User: What surface does this minibinder cover on its target, the CRISPR type III-B protein Cmr5 from Thermocrinis?

Target: MRSKVQKLAQLAYECVKEVKGKEFASKYLAYARKLPSMITYNGLLTTVAFAKTKAKKEDAWRKLLEHLEKFLRKEGIKQDNKDLIEFLSEREVQEYRFITKRVLDFSQWLKRVAEGEIEDEGKAD

Starting binder: NKNLRKLMKILKKIADNADDDDDDDEDIKLLFEFTPELRKILPESEIYKFAVILFGGDDDDDDDDFDPEQLRKNVPLVLKLLKKVVEEQ

A model of the two together, with the target as the first chain:
């Protein structure tokens, strides 16, 4: 019965598989690499708001937002059809902090899985 | 008002550097500079609203009031709103 870690990794893998091979996959990887630090330093709401402004023109940001929302739904944290920013902005401080920690954990798995599954065209180091 | 002066300096740097269609690195770097200074004067529940205005928004249609390509035009709007917030404190 493992475990929240196994579920996080499995969902991250499923999300990255949807992106692998797409034209925007390398940008998705680049953004996934930055996502944990963006959440840590800028906060979840600000990170989502930034991503949403970019999602109008960039499929990679749009997919990242879809995958964050999919995670929240799979965790039972979000069950409504509200916009993600509206949903998050309505949370009380303690719940918002809990959600932020959960999304941060997922984002770290998303980064690891994306790094393992998607070819990095910009930076081989 | 020293927090406001620091934010004005950051916003000016954003405006001065807003000439390219820098896709990921520059806007993210600016976010990392801007957000900590906003956090000094705003609760987190308000910070995201300024990020929306500054980097463009999900407005109706394509009126382009908050188009990311017009970051320099968004800076005066953000500054005006920040001045109101500081004056109300």
């Amino acid at each position: 019965m493992r475990s929240k870690v196994q579920k996080l990794a499995q969902l991250a893998y499923e999300c990255v598989k949807e992106v692998k091979g797409k034209e925007f996959a390398s940008k998705y990887l680049a953004y996934a690499r930055k996502l944990p630090s963006m959440i840590t330093y800028n906060g979840l709401l600000t990170t989502v708001a930034f991503a949403k402004t970019k999602a109008k023109k960039e499929d990679a940001w749009r997919k990242l937002l879809e995958h964050l929302e999919k995670f929240l739904r799979k965790e039972g944290i979000k069950q409504d059809n509200k916009d993600l920013i509206e949903f998050l902005s309505e949370r009380e401080v303690q719940e918002y902090r809990f959600i932020t920690k959960r999304v941060l954990d997922f984002s770290q798995w998303l980064k690891r899985v994306a790094e393992g599954e998607i070819e990095d065209e910009g930076k081989a180091d | 008002n020293k927090n406001l002066r620091k934010l004005m300096k950051i916003l000016k740097k954003i405006a001065d550097n807003a000439d390219d269609d820098d896709d990921d690195d520059e806007d993210i770097k600016l976010l990392f500079e801007f957000t900590p200074e906003l956090r000094k004067i705003l609760p987190e529940s308000e910070i995201y609203k300024f990020a929306v205005i500054l980097f463009g928004g999900d407005d109706d249609d394509d009126d382009d009031d908050f188009d990311p390509e017009q970051l320099r035009k968004n800076v005066p709007l953000v500054l005006k709103l920040l001045k109101k917030v500081v004056e109300e404190q």

Expert: It covers a helical face where the target's Met38, Tyr41, Asn42, Leu45 and Phe50 lie among charged residues such as Lys34 and Lys54. Every structure and outcome here reflects a computed view of the interface rather than a laboratory measurement.

User: What happens on changing the binder's phenylalanine 32 to arginine and tyrosine 48 to histidine?

Expert: The pair is predicted to weaken binding. Phe32, in helix 2, lies against the target's Ser37, Met38, Tyr41 and Asn42, while Tyr48, in helix 3, meets its Leu45 and Ser89. Burying a charge may be costly, but the variant has no reliable placement to inspect.

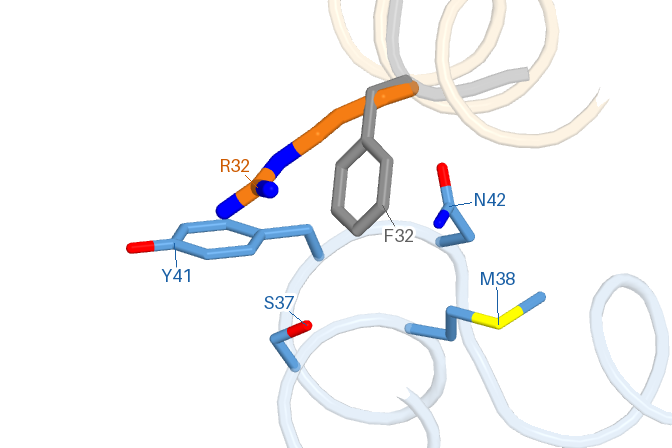
Phenylalanine 32 to arginine, with the old side chain gray, the new one orange, and target Ser37, Met38, Tyr41 and Asn42 blue. These views use one predicted model apiece and draw its polar contacts as dashes; the text follows the consensus of the predictions, so the two can differ.

User: And threonine 35 to asparagine?

Expert: This is predicted to be harmful. Thr35, in helix 2, touches and hydrogen bonds to target Asn42. The new arrangement is uncertain, but threonine's shape may matter as well as its polarity.

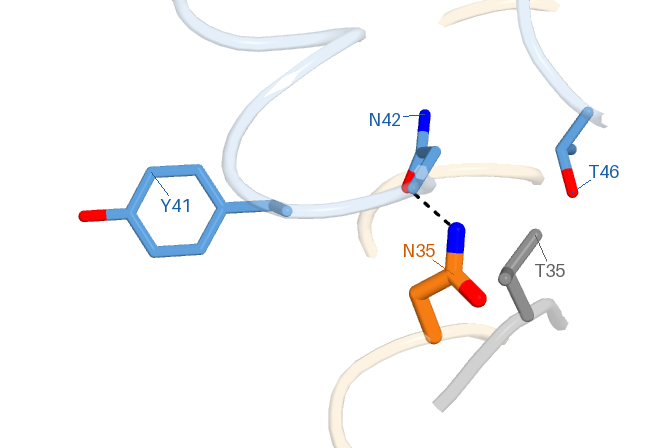
Threonine 35 to asparagine, near target Tyr41, Asn42 and Thr46.

User: What about aspartate 27 to serine, phenylalanine 32 to leucine, and glutamates 44 and 69 to aspartate?

Expert: Predicted binding is reduced, with no dependable pose. Serine cannot keep Asp27's salt bridge to target Lys54, and leucine offers less surface than Phe32. Either could matter, whereas Glu44 and Glu69 have little or no contact to lose.

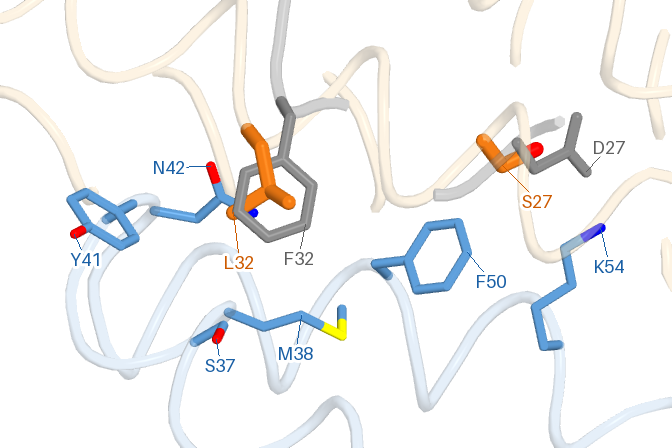
Phenylalanine 32 to leucine and aspartate 27 to serine, with target Met38, Tyr41, Phe50 and Lys54.

User: Suppose we change phenylalanine 32 to glutamine, isoleucine 47 to valine, tyrosine 48 to arginine and aspartate 58 to methionine?

Expert: The set is predicted to diminish binding, so the starting design stays. Ile47 only grazes target Thr46 and Asp58 has no steady partner, making the two lost aromatic rings likelier causes, though the variant cannot be placed with confidence.

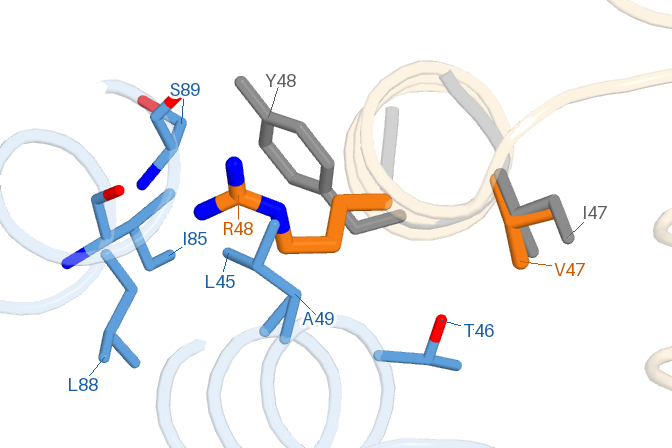
Tyrosine 48 to arginine and isoleucine 47 to valine, overlaid on the earlier pose near target Leu45, Thr46 and Ser89.

User: How about proline 36 to glycine and aspartate 65 to glutamate?

Expert: This variant is predicted to bind far more tightly and becomes the best design so far. Neither old residue has a steady contact, and Gly36 and Glu65 merely brush target Tyr41 and Lys56. Elsewhere, Asp21 gains a salt bridge to target Lys57, Thr35 reaches target Tyr41, and Phe55 gains a backbone hydrogen bond to target Thr53, while Phe32 leaves target Asn42. Removing proline may let helix 2 settle better, but neither change is tested alone.

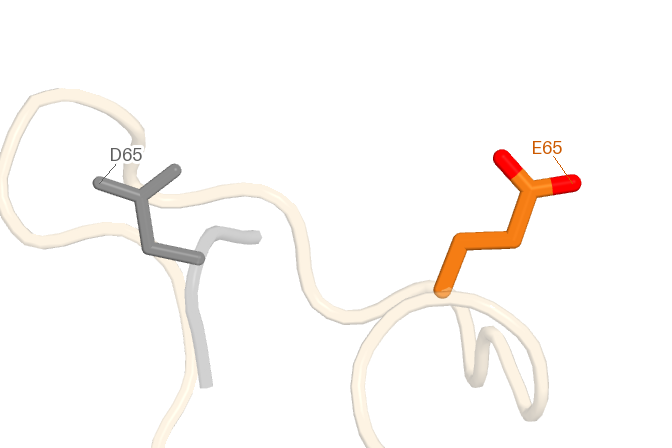
Aspartate 65 to glutamate, with the old binder overlaid on the new pose.

User: From there, what of phenylalanine 55 to tryptophan and phenylalanine 66 to histidine?

Expert: Predicted binding is about unchanged, and neither is kept. Trp55 adds packing against target Thr53, while His66, in a loop, keeps target Lys56 but loses Thr53 and Lys57. The effects may cancel.

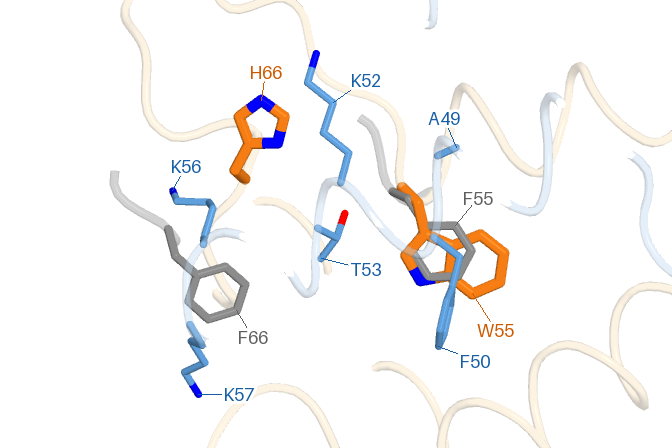
Phenylalanine 55 to tryptophan and phenylalanine 66 to histidine, with target Phe50, Thr53, Lys56 and Lys57.

User: And aspartate 62 to tyrosine?

Expert: It is predicted to be harmless but no help, and is set aside. Neither side chain steadily reaches the target from this loop.

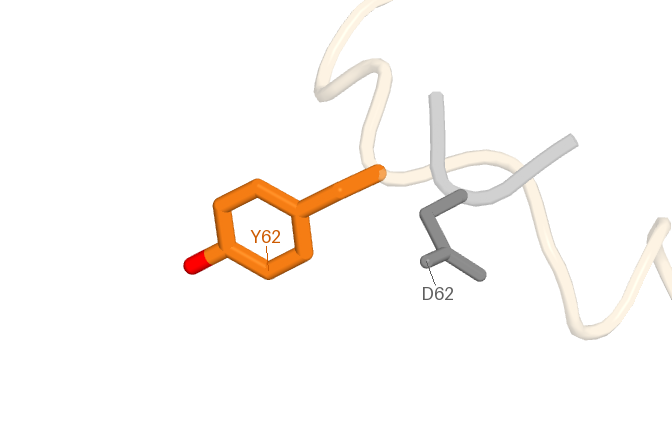
Aspartate 62 to tyrosine, with no target residue close enough to draw.

User: What does phenylalanine 32 to glycine do?

Expert: It is predicted to weaken binding greatly. Packing against target Ser37, Met38 and Tyr41 gives way to a faint touch on Asn42, and Thr35 also loses target Tyr41. Glycine probably leaves a gap and may loosen the helix.

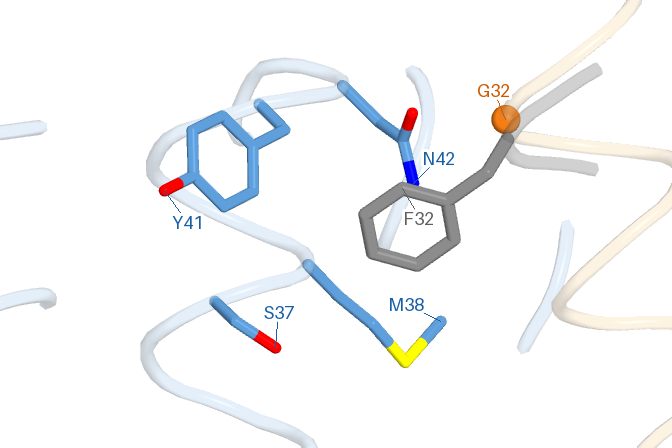
Phenylalanine 32 to glycine, facing target Ser37, Met38, Tyr41 and Asn42.

User: And valine 52 to phenylalanine with phenylalanine 55 to tyrosine?

Expert: Predicted binding is sharply reduced. In helix 3, Phe52 keeps target Ile85 and adds Ser89, while Tyr55 trades the backbone hydrogen bond to target Thr53 for packing. Crowding or a buried hydroxyl is possible, but the contacts do not explain so large a drop.

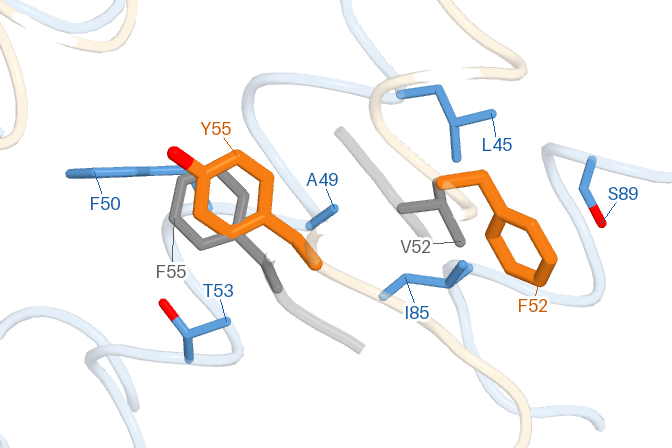
Valine 52 to phenylalanine and phenylalanine 55 to tyrosine, with target Phe50, Thr53, Ile85 and Ser89.

User: What about alanine 18 to methionine?

Expert: This is predicted to boost binding and is carried forward. Ala18, in helix 1, hardly reaches target Lys57. Met18 makes a backbone hydrogen bond to it and rests against target Phe50, Thr53 and Lys54, although Asp27 stops packing on that last lysine. The long, flexible side chain plausibly covers nonpolar surface that alanine cannot reach.

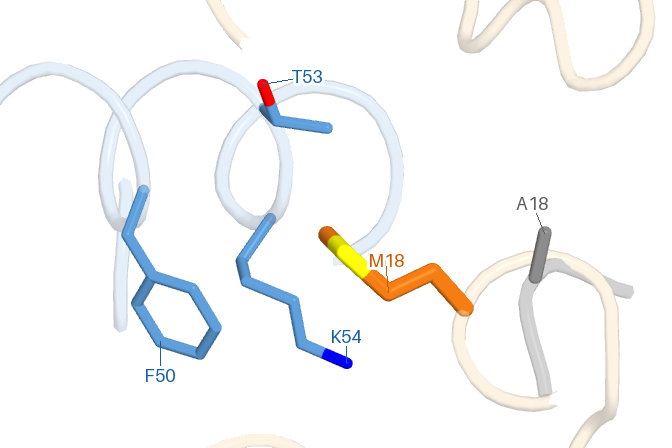
Alanine 18 to methionine, beside target Phe50, Thr53 and Lys54.

User: How do aspartate 20 to proline and arginine 39 to lysine fare?

Expert: Together they are predicted to be very harmful. Lys39 preserves arginine's packing and hydrogen bond with target Tyr41. Pro20 moves closer against target Lys57, but Met18 loses target Thr53 and Lys54, suggesting that a stiffer loop displaces the methionine.

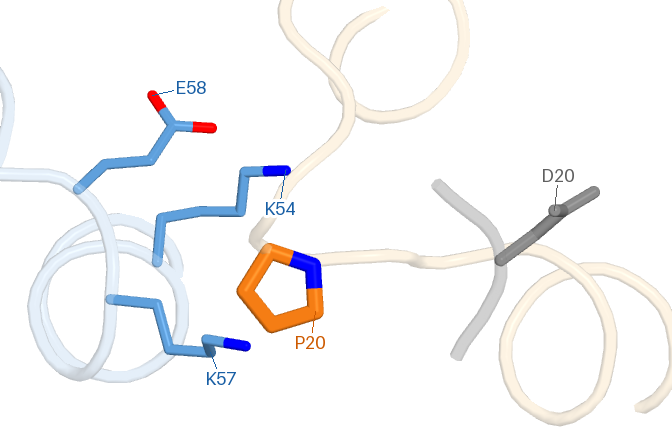
Aspartate 20 to proline near target Lys54, Lys57 and Glu58, with the old binder overlaid on the new pose.

User: What about phenylalanine 32 to asparagine, glycine 57 to phenylalanine, aspartate 59 to glycine and aspartate 62 to tyrosine?

Expert: Predicted binding is improved, and all four are kept. Asn32 gives up target Ser37 and Met38 but retains Tyr41 and hydrogen bonds to Asn42. Among the previously unengaged loop positions, Phe57 now covers target Ala49, Lys52, Lys56 and Ile85, Tyr62 meets target Asp83, and Gly59 stays free. These gains may outweigh Val52's lost packing on target Ile85 and Phe55's lost hydrogen bond, though no single change can take the credit.

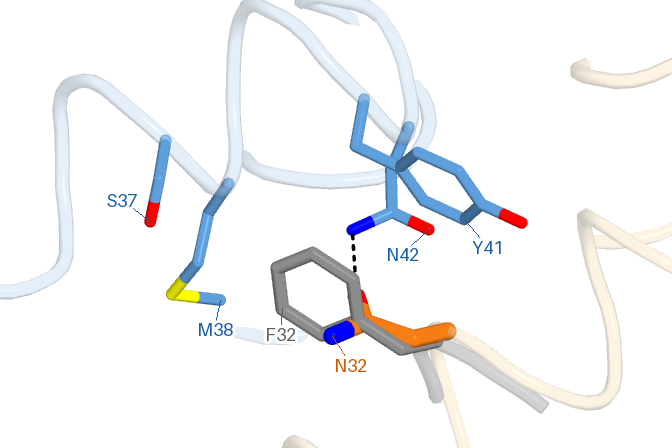
Phenylalanine 32 to asparagine, with target Ser37, Met38, Tyr41 and Asn42.

User: And aspartate 20 to asparagine with aspartate 63 to glutamate?

Expert: Predicted binding is essentially unchanged, so the best design so far stands. Position 20 remains marginal, and position 63 bonds to target Lys56 through its backbone, which either residue can supply. Asp24 gains a hydrogen bond to target Trp61 without evident benefit.

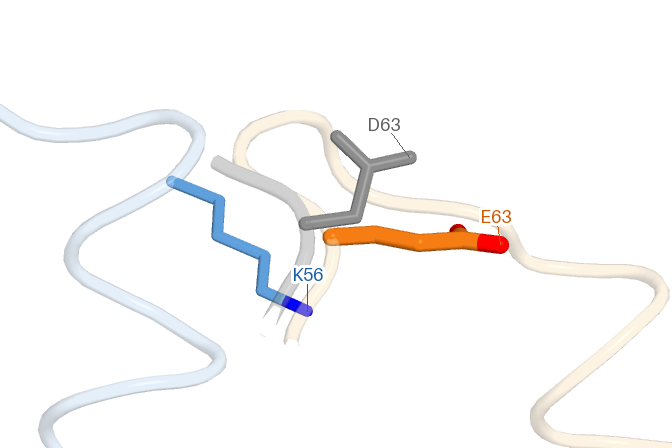
Aspartate 63 to glutamate, beside target Lys56.

User: What of isoleucine 28 to methionine, asparagine 32 to leucine, phenylalanine 55 to glutamine and aspartate 64 to glutamine?

Expert: The variant is predicted to bind much more weakly, and its position is uncertain. Ile28 and Phe55 both normally contact target Phe50, so that nonpolar cluster may suffer, and leucine cannot replace Asn32's hydrogen bond. Asp64 only skims target Lys56.

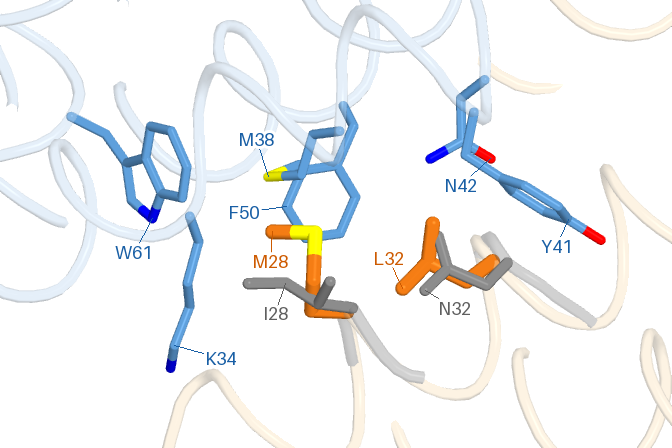
Isoleucine 28 to methionine and asparagine 32 to leucine, overlaid on the earlier pose near target Met38, Tyr41, Asn42 and Phe50.

User: How about methionine 8 to glutamate and valine 52 to leucine?

Expert: The pair is predicted to be helpful and is kept. Leu52 sits against target Ile85, which valine barely reaches, although Phe57 loses target Lys56. Leucine's extra length is a plausible cause, but Glu8, with no steady target contact, could act through the fold.

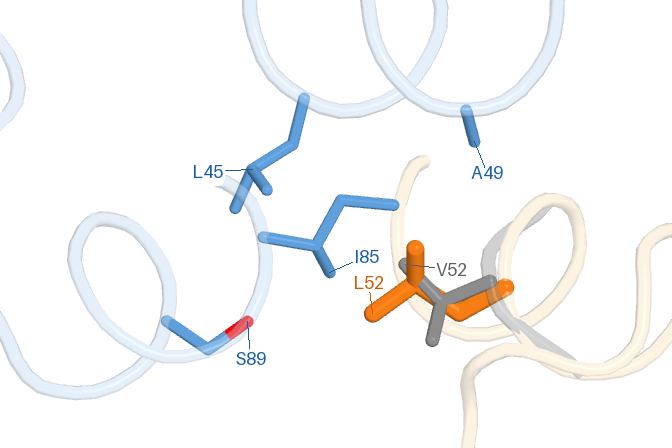
Valine 52 to leucine, among target Leu45, Ala49, Ile85 and Ser89.

User: And tyrosine 48 to histidine with glycine replacing phenylalanine 57?

Expert: This is predicted to diminish binding. His48 still meets target Leu45, but Gly57 abandons target Ala49, Lys52 and Ile85. The binder's Tyr62 and Asp63 lose their contacts too, suggesting that Phe57 anchors the loop.

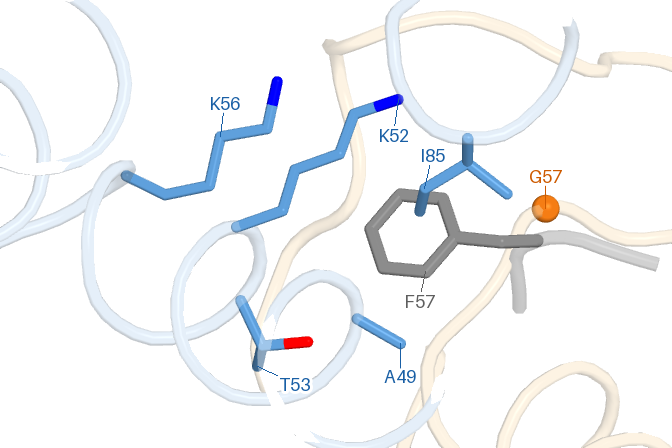
Phenylalanine 57 to glycine, near target Ala49, Lys52, Lys56 and Ile85.

User: Which design is best overall?

Expert: The variant that adds Glu8 and Leu52, which also carries Met18, Asn32, Gly36, Phe57, Gly59, Tyr62 and Glu65. Its interface is confidently modelled, and it is predicted to bind far more tightly than the start.

Sequence: NKNLRKLEKILKKIADNMDDDDDDDEDIKLLNEFTGELRKILPESEIYKFALILFGFDGDDYDDEFDPEQLRKNVPLVLKLLKKVVEEQ

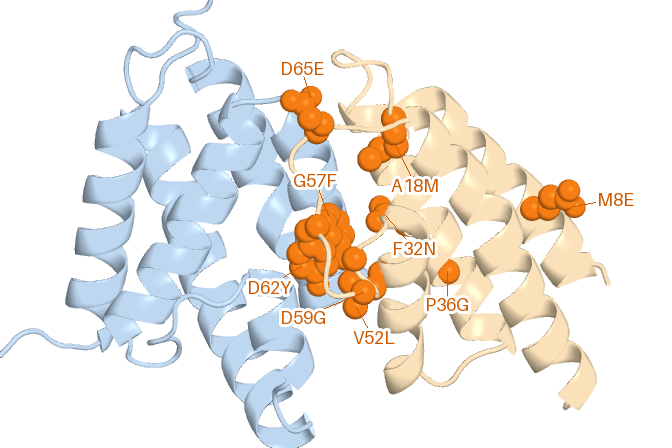
The final complex, with the target pale blue, the binder pale orange and the changed side chains as orange spheres.

User: So what does this target want from a binder?

Expert: The predictions favor nonpolar side chains around target Phe50, supplied by Met18, Ile28, Leu31 and Phe55, with Leu52 and Phe57 against target Ile85 and Tyr48 on target Leu45. The target's Tyr41 and Asn42 take hydrogen bonding partners, here Asn32, Thr35 and Arg39, though phenylalanine also serves at 32. Binder aspartates pair with target Lys34, Lys54 and Lys57.

The predictions disfavor glycine at binder position 32 and asparagine at 35. Less certainly, because these come from combined changes, they argue against proline at 20 or 36, phenylalanine at 52 together with tyrosine at 55, and removing the rings at 55 or 57.